The binder covered a patch of thymidylate kinase from Alphaproteobacteria where a helix, rich in alanine and flanked by arginines, lay beside an exposed strand edge. Aspartates bordered the strand, and another helix added valine and leucine side chains.

Target sequence: MLVEGPPDRWDAVTEALLHFAARRDHVQKTILPALEQGTWVISDRFADSTLAYQGYGHGLDHQLFYKLYAMVLGSFAPDITIILDAPAELGLQRAKLRGGSEDRYEAMTLAFHQRLRQGFLAIAAREPNRCHIVDATLDLNQVADVVLDLVLRNLKLSAT

The binder was a nanobody with this starting sequence: QVQLQESGGGLVQAGGSLRLSCAASGSLSGLIMMGWYRQAPGKEREFVAAITSSGVPMYADSVKGRFTISRDNAKNTVYLQMNSLKPEDTAVYYCAVRLRRRPSVIYWGQGTQVTVSS

Here is the predicted structure of the unmutated complex.
Amino acid sequence: MLVEGPPDRWDAVTEALLHFAARRDHVQKTILPALEQGTWVISDRFADSTLAYQGYGHGLDHQLFYKLYAMVLGSFAPDITIILDAPAELGLQRAKLRGGSEDRYEAMTLAFHQRLRQGFLAIAAREPNRCHIVDATLDLNQVADVVLDLVLRNLKLSAT
Amino acid sequence: QVQLQESGGGLVQAGGSLRLSCAASGSLSGLIMMGWYRQAPGKEREFVAAITSSGVPMYADSVKGRFTISRDNAKNTVYLQMNSLKPEDTAVYYCAVRLRRRPSVIYWGQGTQVTVSS
Repeated sequence: MLVEGPPDRWDAVTEALLHFAARRDHVQKTILPALEQGTWVISDRFADSTLAYQGYGHGLDHQLFYKLYAMVLGSFAPDITIILDAPAELGLQRAKLRGGSEDRYEAMTLAFHQRLRQGFLAIAAREPNRCHIVDATLDLNQVADVVLDLVLRNLKLSAT
Repeated sequence: QVQLQESGGGLVQAGGSLRLSCAASGSLSGLIMMGWYRQAPGKEREFVAAITSSGVPMYADSVKGRFTISRDNAKNTVYLQMNSLKPEDTAVYYCAVRLRRRPSVIYWGQGTQVTVSS
């Protein structure tokens, strides 16, 4: 999360700590209680977003990221992660339409979105059993069908 | 419809070097990335390195600084230069390809053995 104000209000380490604090709180107060009741939890973002944005986007040392992950979240991780992939130009356009400029202090550049895309592709390459890439240039109904199929296949494996 | 041919594996002493090659052929439209994974006996297959269609490399932490991935776009061939090899690098190395039309599907090669003796 970028905050309006002086450039570099938070260095990369500080931003990572803030994100991990929020994720720890979310896990403890919402995610774990829901999972203990047998409820599925869907999250729009999680720790992979921190690696993509702060690590690949802003240059945070990846070894530091993984040390923070282990300290804050331990072995906790999503069972399945859907990565919606599109060319960086389209990703930037979509971020602006969601109100992206008000959510960030620094203007998001095409170069930053290129690094961000590469970050998510790298995460998927590192964890191919957990992470699944979906072509986000497809129309909404096609994307939804692909995502549903991926989830159902993983659900069927979990049910057996 | 995707064929992957690995070559370049073998036996090498610790501290040595090897260069792996993987030539891809067939229906390669929409290539997202090519890369290498490895599997040691009794362990799960793990990521080693990959390179995107735009030429951006990525590496596992355990090989960063020692391994270099590169690509010849004209030949649809990916290379893995492995330097400063250690006994823990011993594994079967698999070429892998992802395509845009089914990006969650990984096309795997047959694998090539790399053995690093101490």

Numbering runs sequentially along each chain rather than by an antibody scheme. All structures and binding changes were computed, and none was measured in the lab.

Initially, the nanobody's first two binding loops, CDR1 and CDR2, rested on target Gln118, Leu121 and Ala122, while framework residues Tyr37 and Phe47 covered target Ala125, Arg126 and Pro128. CDR3 followed the target strand around Ile133. Each mutant was compared with the reference, meaning the best design so far.

When Met58 to Asp, Arg101 to Lys and Pro103 to Trp were introduced, the predicted verdict for binding was improvement. Asp58 kept methionine's contact with target Ala122 and added a salt bridge to target Arg126. Trp103 exchanged proline's contacts with target Ile133 and Val134 for the helix bearing Val146, Asp149, Leu150 and Arg153, while position 101 had no lasting partner before or after. Binder Arg98 also gained hydrogen bonds to the target backbone. The new charge pair plausibly helped, although its share could not be separated. This mutant became the reference.

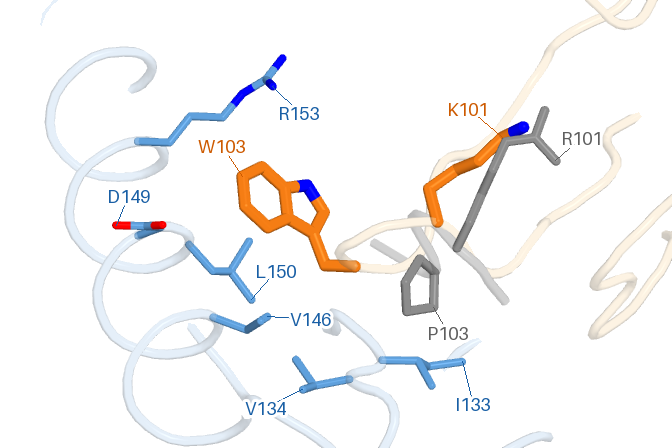
Pro103 to Trp and Arg101 to Lys near target Ile133, Val146 and Leu150, with the old binder laid onto the new pose (old side chains gray, new ones orange, target residues blue). Here and below, any dashes link polar atoms that lie close in one sampled model; the text counts only contacts that most of the models share.

The variant with Arg100 to Pro and Arg102 to Asp was predicted to bind far less strongly. The arginines had formed salt bridges with target Asp85 and Asp149, respectively, and the mutant could not be placed reliably. Proline may have distorted the loop, while aspartate brought negative charge toward an acidic surface.

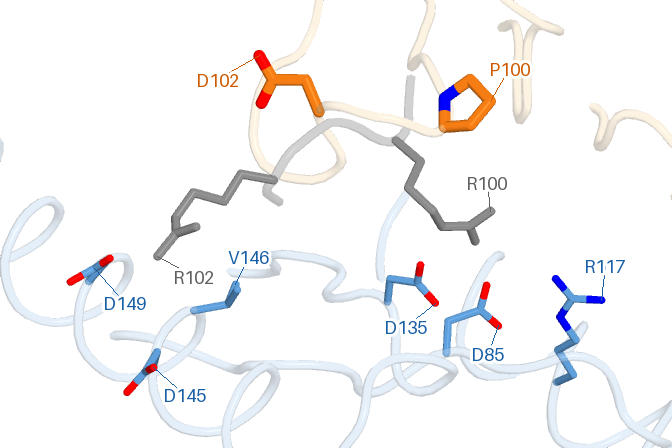
Arg100 to Pro and Arg102 to Asp, laid onto the earlier pose, near target Asp85, Asp135 and Asp149.

With Arg102 to His, Ser104 to Asp and Ile106 to Val applied, modelled binding was greatly reduced. His102 still touched target Val146 but lost the salt bridge, and the shorter Val106 no longer held target Pro128. Asp104 retained a hydrogen bond to the backbone of target Ile133, but placing a carboxylate against that nonpolar residue may have been costly.

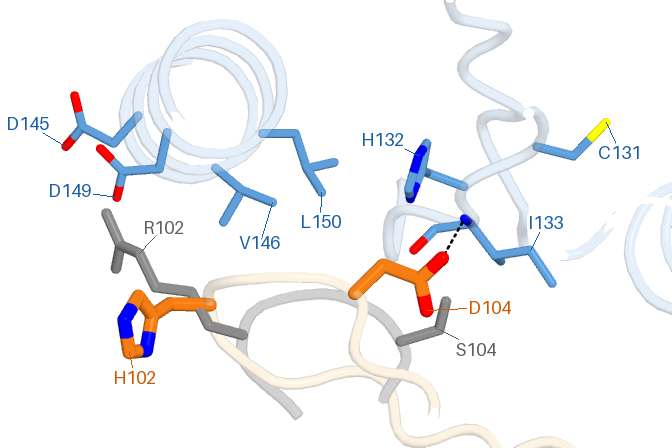
Ser104 to Asp and Arg102 to His beside target His132, Ile133, Val146 and Asp149.

For Thr52 to Asp, Tyr59 to Gly and Ser104 to Gln, the computed verdict was severe impairment. In the reference, Thr52 hydrogen-bonded to target Gln118 and leaned on Leu121, the backbone of Tyr59 bonded to target Arg126, and Ser104 paired with target Ile133. No dependable complex emerged, so the responsible replacement remained unclear.

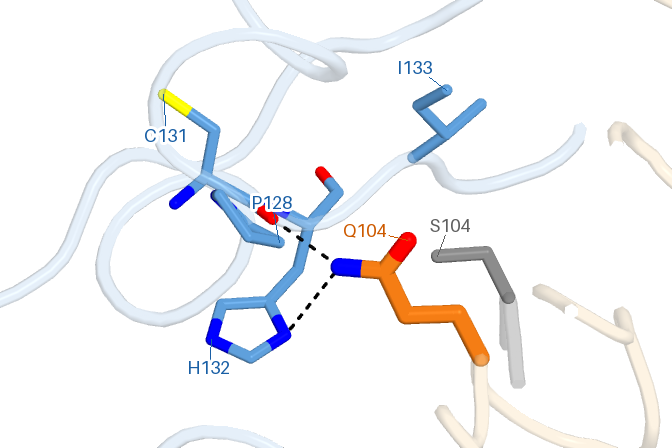
Ser104 to Gln with target Pro128, Cys131, His132 and Ile133.

The mutant carrying Tyr59 to Phe and Arg98 to Asp was expected to bind much more weakly. Arg98 had lain against target Ile133 and donated hydrogen bonds to the backbone of target Ala124 and Cys131. The new arrangement was uncertain, but because phenylalanine removed only a hydroxyl, an acid facing backbone carbonyls seemed the likelier problem.

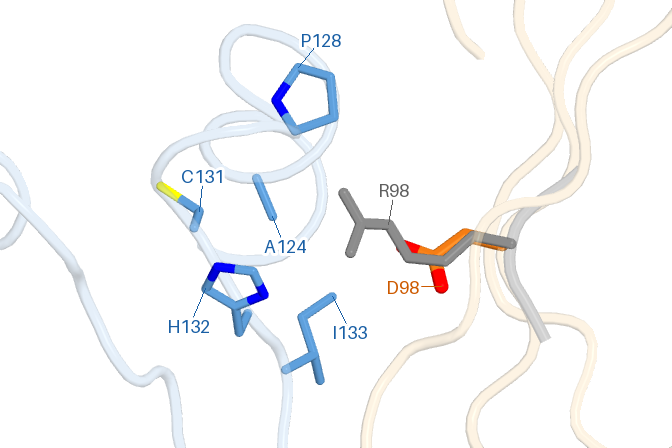
Arg98 to Asp near target Ala124, Cys131 and Ile133.

With Arg102 to Asn and Ser104 to Gly in place, predicted binding was reduced. Asn102 gave up arginine's contacts with target Val146 and Asp149. Gly104 preserved the backbone pairing with target Ile133 but had no side chain to rest against it. Both replacements presumably left CDR3 with less grip.

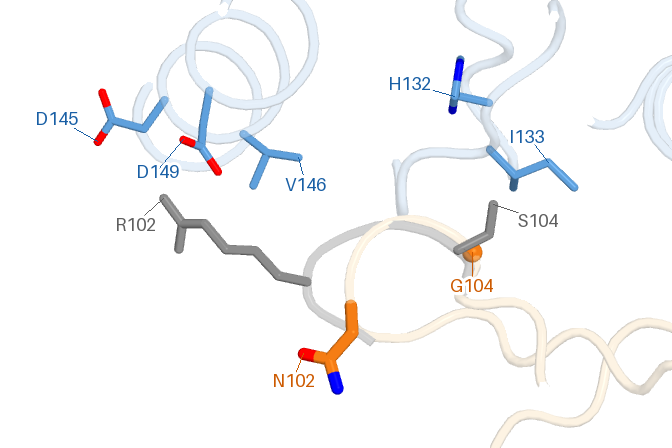
Ser104 to Gly and Arg102 to Asn with target Ile133, Val146 and Asp149.

When Tyr59 to Lys and Ile106 to His were introduced, the prediction was a large impairment. The old residues had contacted target Arg126 and Pro128, respectively, and the mutant found no convincing placement. Lysine may have been repelled by that arginine, though no contacts were available to confirm it.

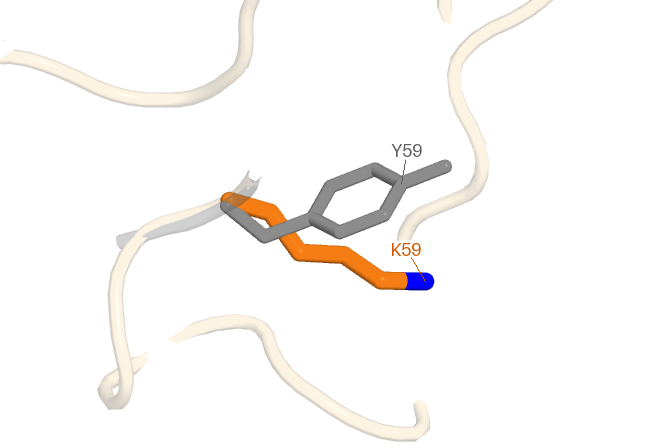
Tyr59 to Lys, with no target residue close enough to be drawn.

The Ser54 to Gly and Trp103 to Ala variant was predicted to bind more strongly. Ser54 had only grazed target Gln118, whereas Gly54 bonded to it through the backbone, perhaps because glycine allowed a different turn. Of tryptophan's partners, Ala103 kept only target Leu150. Meanwhile, binder Arg100 gained a hydrogen bond to the backbone of target Asp85, and binder Arg102 traded its salt bridge for backbone pairing with target Asp135. Removing bulk may thus have let CDR3 settle along the strand. Both replacements entered the reference.

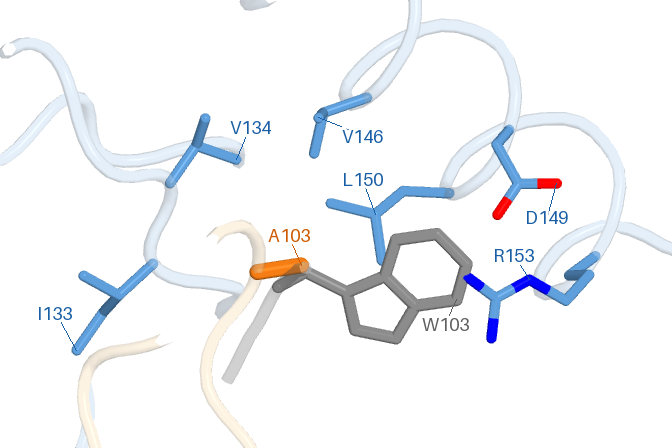
Trp103 to Ala near target Val146, Asp149, Leu150 and Arg153.

With Thr52 to Asp and Asp58 to Glu applied, computed binding was weakened. Glu58 kept the salt bridge to target Arg126 and added a hydrogen bond to target Tyr56. Asp52, however, largely lost threonine's hold on target Gln118, Leu121 and Ala122, and the bond from binder Gly54 disappeared too. A charged group probably suited this partly nonpolar site poorly.

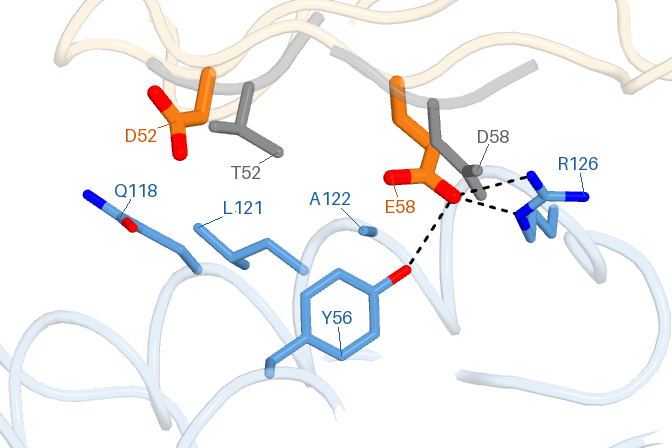
Asp58 to Glu and Thr52 to Asp with target Tyr56, Gln118, Leu121 and Arg126.

For Met33 to Ala, Arg98 to His and Ser104 to Gln, the modelled verdict was improvement. Ala33 lost methionine's contact with target Leu121 and only brushed Ala125. His98 rested on target Ala125 without arginine's hydrogen bonds, and Gln104 held target Ile133 much as serine had. Binder Ile106 drew away from target Pro128. These contacts did not explain the gain, but binder Arg100 now fitted closely against target Asp85, Ile133 and Asp135, which may have contributed. This mutant became the reference.

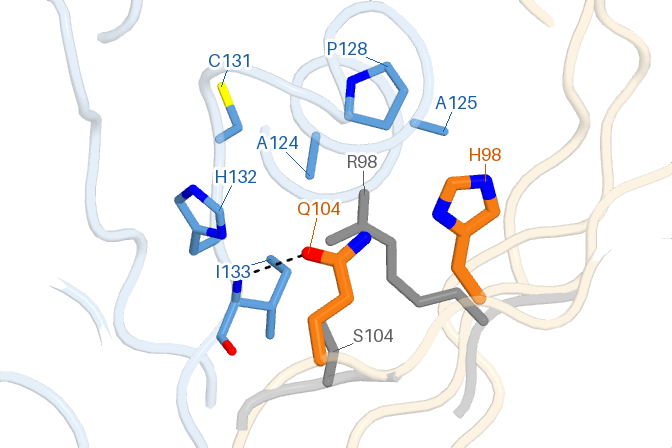
Ser104 to Gln and Arg98 to His near target Ala124, Ala125 and Ile133.

The variant with Arg102 to Leu and Ile106 to Leu was expected to bind far less strongly. Leu106 restored contact with target Pro128. Leu102 kept target Leu138 but lost Val146 and the backbone pairing with Asp135, suggesting that a side chain could matter by positioning its own backbone.

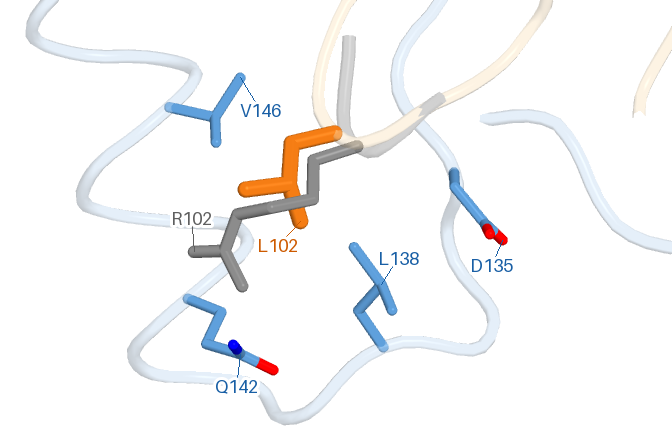
Arg102 to Leu with target Asp135, Leu138, Gln142 and Val146.

With Thr52 to Arg and Arg102 to Gly applied, predicted binding fell sharply. The old residues had held the target helix at Gln118 and the strand at Asp135, and no trustworthy pose remained. Arginine may have crowded the helix while glycine loosened CDR3.

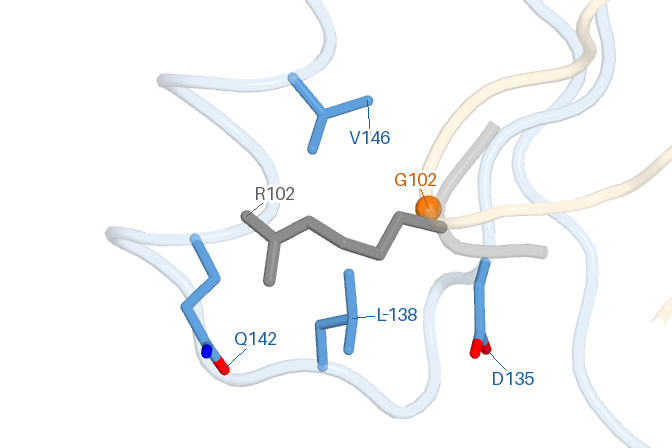
Arg102 to Gly beside target Asp135, Leu138 and Val146.

When Thr52 to His, Gly55 to Ser and Arg100 to His were introduced, the computed result was severe impairment. His52 kept threonine's nonpolar contacts but lost its hydrogen bond to target Gln118, which Ser55 now touched more fully. His100 hydrogen-bonded to target Asp85 but lacked arginine's salt bridges to Asp85 and Asp135. A shorter, mostly neutral ring was probably a poor match for this acidic pair.

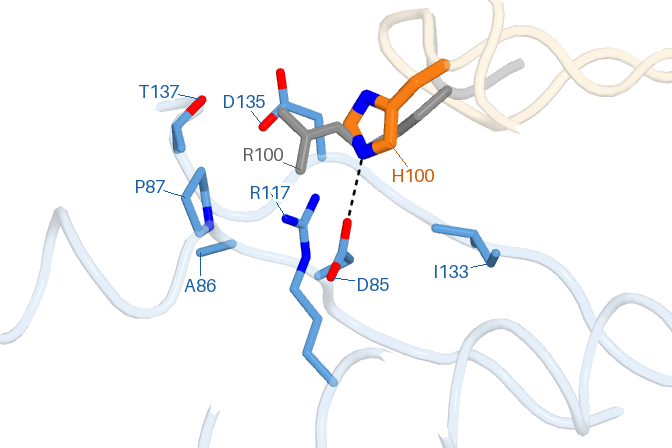
Arg100 to His near target Asp85, Arg117 and Asp135.

The mutant combining Ser53 to Pro, Gly55 to Pro and Tyr59 to His was predicted to bind about as strongly. Positions 53 and 55 made little target contact before or after, and His59 kept the backbone hydrogen bond to target Arg126, which may explain the tolerance. The reference was retained.

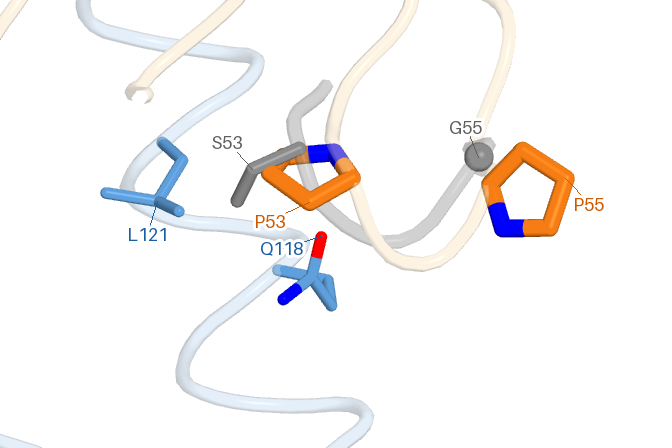
Ser53 to Pro and Gly55 to Pro with target Gln118 and Leu121.

With Ser53 to Trp, Gly54 to His and Arg100 to Asn applied, modelled binding was greatly reduced. The pose shifted, and Trp53, despite its size, only skimmed the target helix. His54 touched target Gln118 without glycine's hydrogen bond, and Asn100 touched target Asp135 but formed neither salt bridge, again suggesting a need for positive charge there.

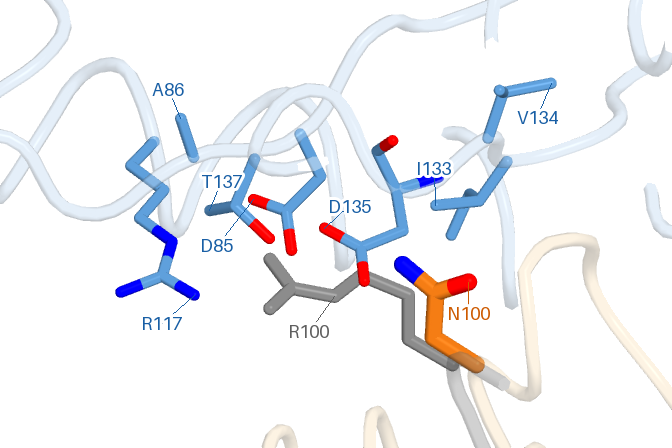
Arg100 to Asn near target Asp85, Ile133 and Asp135.

The best design combined Met33 to Ala, Ser54 to Gly, Met58 to Asp, Arg98 to His, Arg101 to Lys, Pro103 to Ala and Ser104 to Gln. Its interface was modelled with confidence, and its predicted binding was far better than at the start.

Its sequence was: QVQLQESGGGLVQAGGSLRLSCAASGSLSGLIAMGWYRQAPGKEREFVAAITSGGVPDYADSVKGRFTISRDNAKNTVYLQMNSLKPEDTAVYYCAVHLRKRAQVIYWGQGTQVTVSS

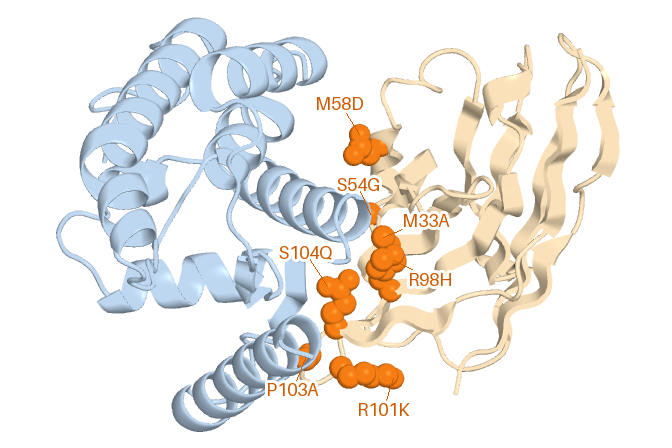
The whole final complex, with the target pale blue, the binder pale orange and side chains that differ from the start as orange spheres.

Along the target strand, the predictions favored a binder with Arg100 bridging target Asp85 and Asp135, Arg102 pairing with the Asp135 backbone and covering target Leu138 and Val146, a small residue at 103, and a neutral polar residue at 104 against target Ile133. Along the helix, they favored binder Thr52 and Gly54 at target Gln118, and an acid at 58 facing target Arg126. Binder Ile32, Tyr37 and Phe47 supplied nonpolar contact but were never varied.

The predictions disfavored every mutant that replaced binder Thr52, Arg100 or Arg102, as well as those with aspartate at 98 or 104. Because replacements always came in groups, each of these preferences remained an inference.